# Reading a nanobody interface with a DUF3830 family protein

The target is a DUF3830 family protein from Bacillota.

Target sequence: MKEIVKMKWPKLEQEVRVELLTDFNPTVCDIFLSQLPFTSIQSHAVVCGKQMYFPYILTNRPEDMQFENMAGQPIGRVNIELDFQYLSLNYGPNYEAVPTLAIGQVLDEDIDILKSVGYSIWNNLLFSKEYIEVIVER

Starting nanobody, numbered sequentially along the chain: EVQLVESGGGLVQPGRSLTLSCAASGFTFSRYMSGWYRQAPGKQRELVAAINKDITGYADSVKGRFTISRDNAKNSIYLQMNSLRPEDTALYYCAAGEDIDVKPEYWGQGTQVTVSS

Predicted starting complex, target first:
């Protein structure tokens, strides 16, 4: 079944729709859905380029978790980074060949919006240093 | 020892262009965040542009006029400054490190840019 969630940045007046990878990670996606809605603080990677992330804790780790190689992921992939306790959104190519817990994909129609948000968050990190909330909801 | 050496500064008329260069030794730009600061007389040093991997960022005062770039083969970064204005007059510094927007680890000695009639 197709499950769509929204990620919203009210201060930027932008939102994207994310299709959950329910066939790939059904249990993780169910747990993620049970945690909605929530608000976090949007940050940006310093090391790996075009990646945004925000604090997020998956409330338990099911045995059927499946991982992708991040280096081969399409633009717009949404991942849980269990050991770092964040959820990441890749809005450009990522060259790190590491396993990542993929849970979602930003819809093709919303990719340009995601990129615009990414550049805004990057500039905020460098210059404005404001708190930018992200809201995740069904 | 790490050295960052700026070049390309000078006196130019308003509306003209100038390219600054920063070459590194003992340091690899592709591994770190790097960028350009400037300091006008009587003012605080301010970050103007930064690059990390392929993502760039700019202060509002220069957005659309300045472009930062990196050449990994030459281990250098550049600042292309177009449509220069008198208020761009400053000593321009190359800066590098992990968090250059907070605390650069390395600085160049600076190159003077003067925009005047």
């Amino acid at each position: 079944m197709k499950e769509i969630v929204k990620m919203k940045w009210p201060k930027l007046e932008q939102e994207v729709r994310v299709e959950l990878l329910t066939d790939f990670n059904p249990t993780v996606c169910d747990i993620f859905l049970s945690q909605l809605p929530f608000t976090s603080i949007q940050s940006h990677a310093v090391v790996c380029g075009k990646q945004m992330y925000f604090p997020y804790i998956l409330t338990n780790r099911p045995e059927d978790m499946q991982f992708e190689n991040m280096a081969g992921q399409p633009i717009g992939r949404v991942n849980i980074e269990l050991d770092f306790q964040y959820l990441s959104l890749n809005y450009g190519p990522n060259y790190e060949a590491v396993p990542t817990l993929a849970i979602g994909q930003v819809l093709d129609e919303d990719i340009d919006i995601l990129k615009s948000v990414g550049y805004s968050i990057w500039n905020n990190l460098l210059f404005s240093k404001e708190y930018i909330e992200v809201i995740v909801e069904r | 020892e790490v050295q960052l050496v700026e070049s390309g500064g000078g006196l130019v008329q308003p509306g003209r262009s100038l390219t600054l260069s920063c070459a590194a030794s003992g340091f690899t730009f592709s591994r770190y965040m790097s960028g350009w600061y400037r300091q006008a007389p009587g003012k605080q040093r301010e970050l103007v542009a930064a690059i990390n991997k392929d993502i760039t960022g700019y202060a509002d005062s220069v957005k659309g006029r300045f472009t930062i770039s990196r050449d990994n083969a030459k281990n250098s970064i550049y600042l292309q400054m177009n449509s220069l204005r008198p208020e761009d007059t400053a000593l321009y510094y190359c800066a590098a490190g992990e968090d250059i927007d907070v605390k650069p680890e390395y600085w160049g000695q600076g190159t003077q840019v003067t925009v005047s009639s």

All structures and binding changes here are a computational model's predictions, not measurements.

## 1. N52F

Is the nanobody mutation N52F positive, negative, or null for predicted affinity?

Result: Negative, most likely.

N52, in CDR2, hydrogen-bonds to the backbone of target V46 and rests against target W122. A phenylalanine side chain cannot make that bond and needs more room. Either could explain the loss, but the model cannot place this candidate reliably. The starting design remains the parent sequence.

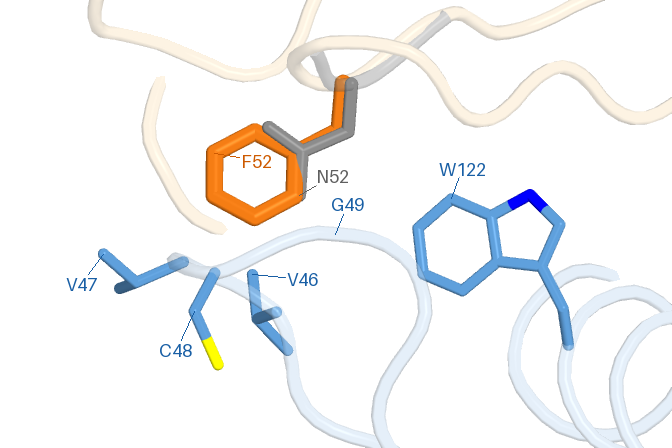
N52F laid onto the earlier pose, with the old side chain gray, the new one orange, and target residues including V46, V47 and W122 blue. Here and below, any dashes link polar atoms that lie close in one sampled model; the description keeps to bonds found in a majority of the models.

## 2. A50D

How does A50D fare against the target compared with the parent sequence?

Result: It is predicted to fare worse.

A50, in CDR2, only grazes target L126. Aspartate probably brings an unpaired charge up to that nonpolar side chain, although the candidate's binding geometry is too uncertain to confirm this. Alanine stays.

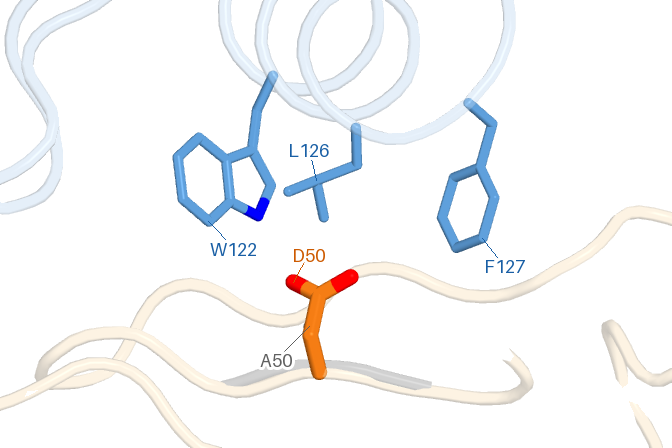
A50D laid onto the earlier pose, with target W122, L126 and F127.

## 3. G57L

Does G57L sacrifice binding strength?

Result: Yes, predicted strength falls.

G57, in CDR2, lies lightly against target helix residues W122, N123, L126 and F127. Having no side chain may be what lets it sit there. No dependable complex emerges with leucine, so crowding is only an inference. The mutation is dropped.

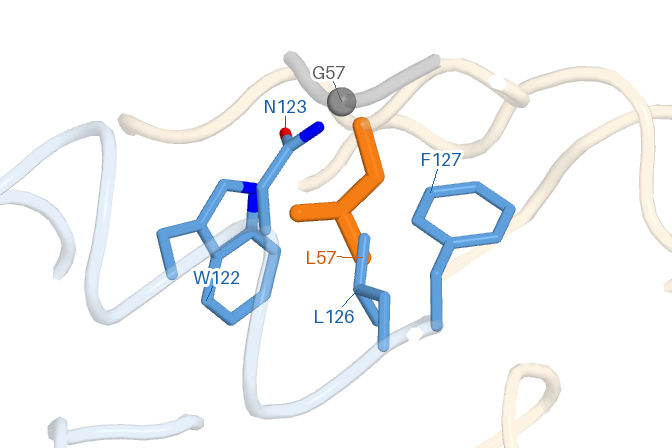
G57L laid onto the earlier pose, with target W122, N123, L126 and F127.

## 4. I55L

Weaker or stronger: the binder with I55L?

Result: Stronger, by prediction.

I55, in CDR2, leans on the aromatic rings of target Y119 and W122. Leucine keeps those contacts and also reaches target K50. It is the same size as isoleucine but branches farther from the backbone, which suggests a gain from shape. I55L enters the parent sequence.

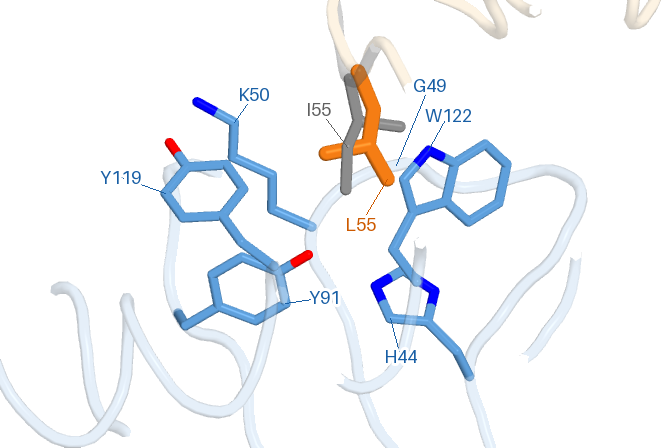
I55L, with target residues including K50, Y119 and W122.

## 5. A59W

Is A59W deleterious to binding of the target?

Result: No, it is modelled as about neutral.

A59, in CDR2, sits against target F127, and tryptophan does the same. The large ring finds no new partner, while binder M33 loses contact with target L126. The position seems to accept bulk without rewarding it. The parent sequence keeps alanine.

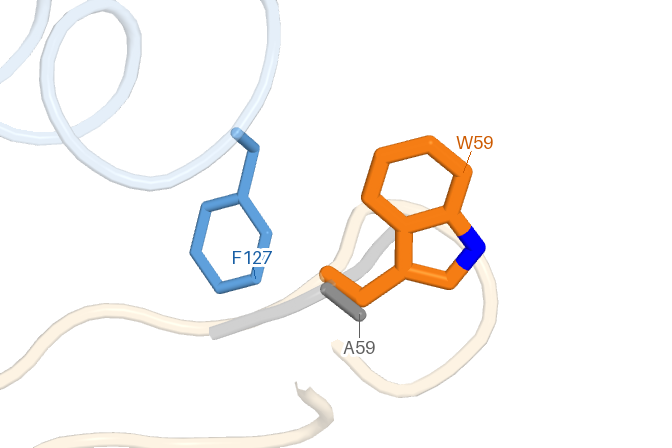
A59W, with target F127.

## 6. N52Q

How would you rate N52Q for predicted affinity: positive, negative, or null?

Result: Null, most likely.

Glutamine preserves both the hydrogen bond to the target's V46 backbone and the contact with its W122. Set beside N52F, this suggests that the amide matters more than the exact length of the side chain. Asparagine is retained.

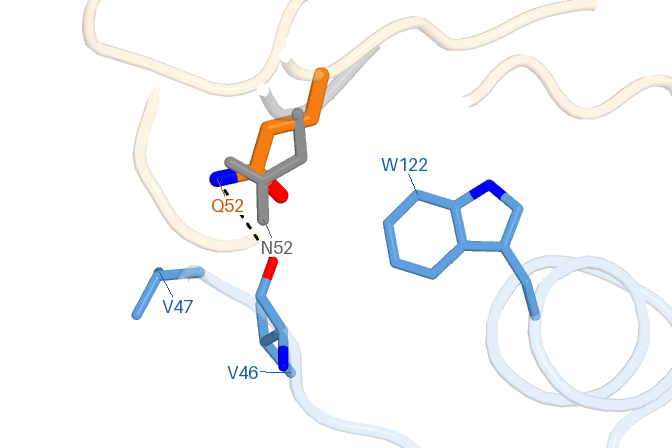
N52Q, with target V46, V47 and W122.

## 7. D101S

Could you briefly describe how D101S fares compared with the parent sequence?

Result: It is predicted to fare better.

D101, in CDR3, contacts target L126 and forms a salt bridge with target K129. Serine stays against L126, hydrogen-bonds to K129, and adds a hydrogen bond to the target's L125 backbone. Its hydroxyl can donate to a backbone carbonyl, which charged aspartate cannot, and this may underlie the gain.

The wider interface shifts too. Binder M33 gains contact with target V46 and W122, and framework residue L47 with target L126. The binder loses hydrogen bonds from K53 to the target's V47 backbone and from the Y58 backbone to target N123, along with the salt bridge from D54 to target K50. D101S is carried forward with I55L.

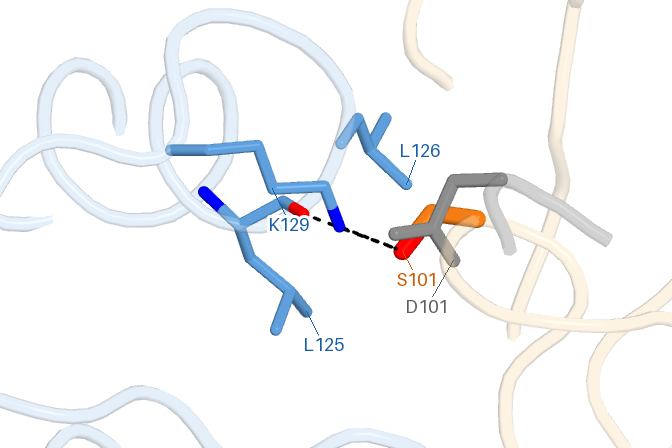
D101S, with target L125, L126 and K129.

## 8. L55Y

Is the binder with L55Y weaker or stronger?

Result: Much weaker, the model predicts.

Tyrosine keeps leucine's contacts with target K50, Y119 and W122 and adds a hydrogen bond to target Y91. The binder backbone also gains hydrogen bonds, from T56 to target Y119 and from Y58 to target N123.

However, binder M33 loses target W122, binder L47 loses target L126, and binder A50 trades L126 for target F127. The larger ring may shift the nanobody, costing nonpolar contact that the new bonds do not repay. Leucine stays.

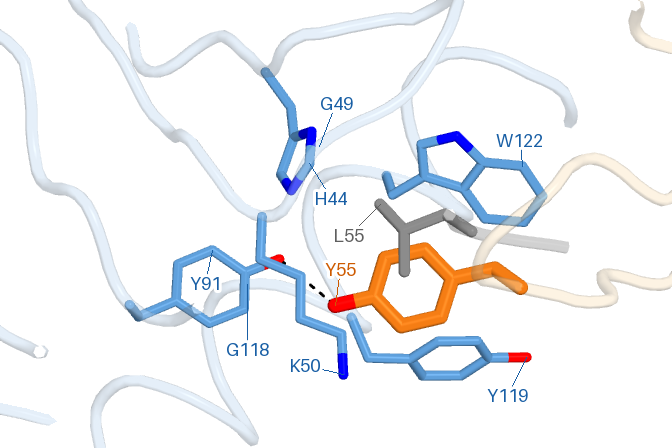
L55Y, with target residues including K50, Y91, Y119 and W122.

## 9. G57L on the current parent sequence

With I55L and D101S in place, does G57L sacrifice binding strength?

Result: Yes, a great deal of predicted strength is lost.

Glycine here skims target W122, L126 and F127, and leucine again leaves the model unsure how the proteins meet. The intervening mutations have apparently opened no room beside the helix. Glycine is kept.

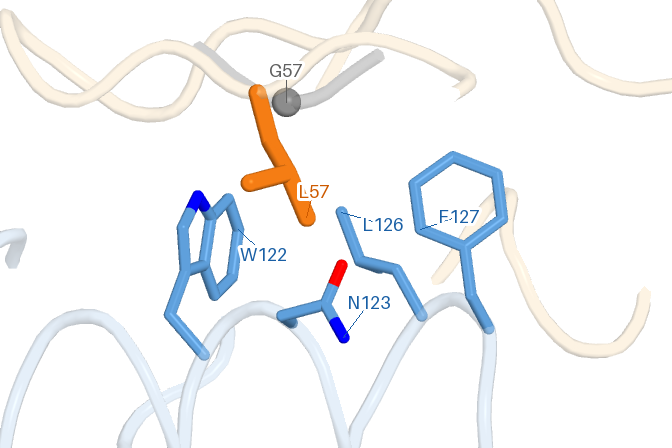
G57L, with target W122, N123, L126 and F127.

## 10. A50L

Is A50L deleterious to binding?

Result: Yes, it is computed to be severely deleterious.

A50 now rests on target L126, and leucine extends that contact to target W122. The hydrogen bonds from binder K53 and Y58 to target V47 and N123 return. Yet binder M33 loses target V46 and W122, and binder L47 loses target L126. Leucine seems to gain its contact at its neighbours' expense. Together with A50D, this points to a site suited to something small, and alanine remains.

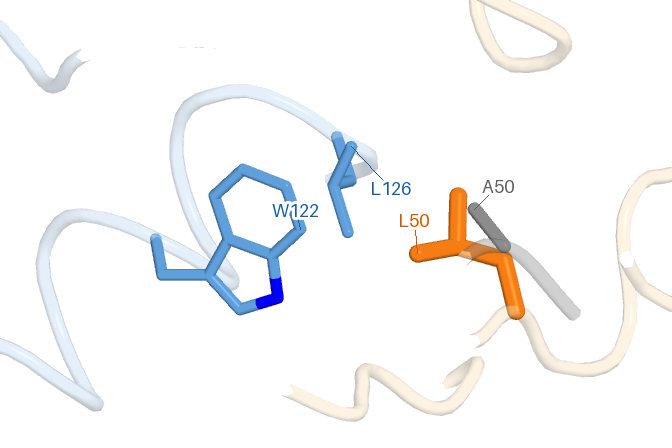
A50L, with target W122 and L126.

## 11. D54T

Positive, negative, or null: what is D54T for predicted affinity?

Result: Most likely null.

D54, in CDR2, has only glancing contact with target G49 and K50, as does threonine. Its salt bridge to K50 is already absent after D101S, which may be why removing the charge matters little. The parent sequence is unchanged.

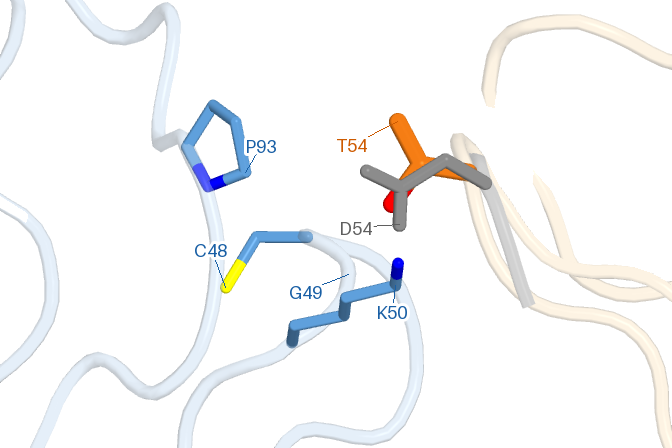
D54T, with target C48, G49, K50 and P93.

## 12. G57F

How, in short, does G57F fare against the target relative to the parent sequence?

Result: It fares far worse in the prediction.

Phenylalanine introduces a rigid ring where glycine just brushes target W122, L126 and F127. The candidate has no trustworthy bound arrangement to inspect. As with leucine, lack of space probably outweighs any benefit of a hydrophobic group near these residues. Glycine stays.

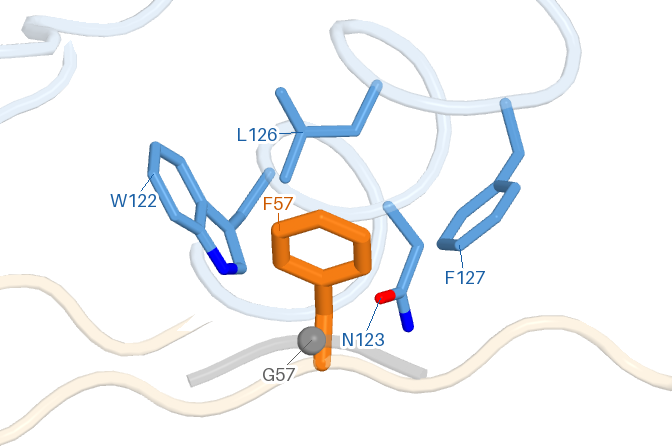
G57F, with target W122, N123, L126 and F127.

## 13. M33V

Does M33V give up binding strength?

Result: Yes, expected strength drops sharply.

M33, in CDR1, spans target loop residue V46 and helix residues W122 and L126. The shorter, branched valine contacts target V46 and V47 but lets go of the helix. Binder N52 also loses target V47, binder D99 loses target V46, and binder S101 loses its bond to the target's L125 backbone. Methionine's reach appears to help seat the other loops, and it is retained.

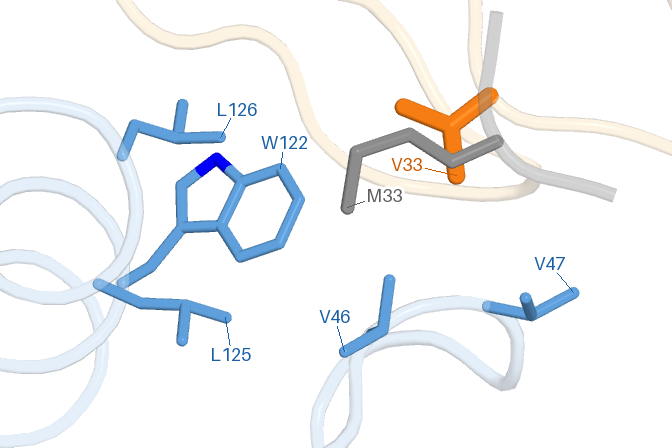
M33V, with target V46, V47, W122, L125 and L126.

## 14. R31D

Weaker or stronger: the candidate with R31D?

Result: Stronger, as modelled.

At this CDR1 position, arginine and aspartate alike scarcely meet target V47. Elsewhere, binder M33 loses contact with target L126. These contacts do not explain the gain; a longer-range effect of reversing the charge is possible but untested. R31D joins the parent sequence.

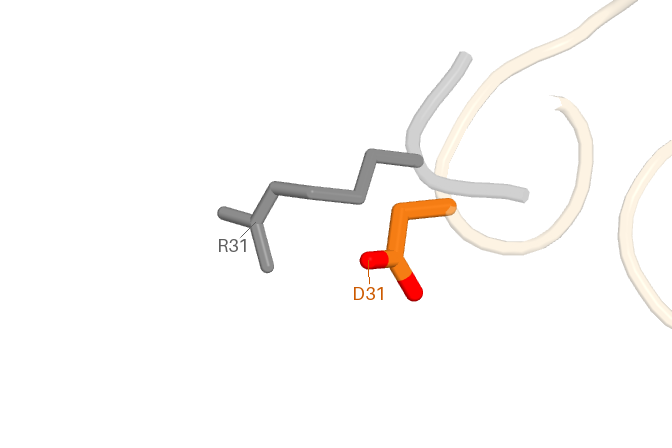
R31D, with no target residue near enough to be drawn.

## 15. M33D

Is M33D harmful to binding of the target?

Result: Yes, the predicted harm is large.

Methionine lies against target V46 and W122, whereas aspartate makes only faint contact with W122. As with M33V, binder D99 loses target V46 and binder S101 loses its bond to the target's L125 backbone. Both replacements are shorter than methionine, so lost reach is a plausible shared cause, and charge may add a penalty here. Methionine stays.

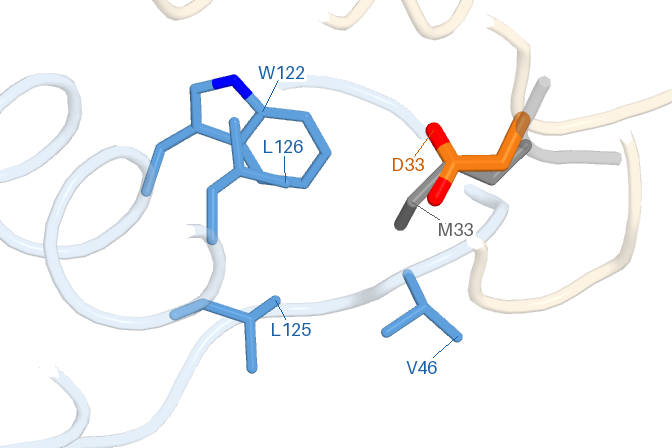
M33D, with target V46, W122, L125 and L126.

## What this target wants from a binder

The best design carries R31D, I55L and D101S. It is predicted to bind far better than the start, and its interface is modelled with confidence.

Its sequence: EVQLVESGGGLVQPGRSLTLSCAASGFTFSDYMSGWYRQAPGKQRELVAAINKDLTGYADSVKGRFTISRDNAKNSIYLQMNSLRPEDTALYYCAAGEDISVKPEYWGQGTQVTVSS

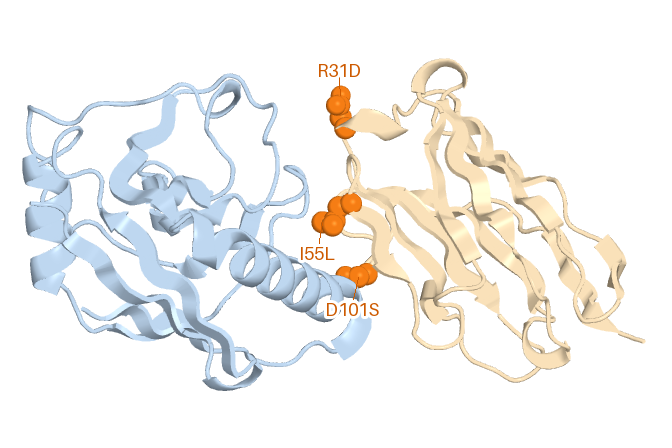
The whole final complex, with the target pale blue, the binder pale orange, and the side chains changed by R31D, I55L and D101S as orange spheres.

The predictions favor a binder that covers the target's helical patch of Y119, W122, L126 and F127 while holding its loop around V46. On the binder, that means a long, flexible, nonpolar M33 bridging loop and helix, and leucine at 55 in preference to isoleucine or tyrosine. Binder L47, A50 and A59 complete the cover over target L126 and F127.

For polar contacts, they favor an amide at binder position 52 for the target's V46 backbone, and serine at 101 for its L125 backbone and K129. The binder's T56 backbone also hydrogen-bonds to target W122. Aspartate is preferred to arginine at 31 for unclear reasons, while D54T and A59W make little difference.

The predictions argue against enlarging binder G57 or A50, shortening M33, or putting an aromatic ring at 52 or 55. They also favor judging each mutation across the whole interface, since a side chain can gain contacts of its own while the design as a whole loses predicted affinity.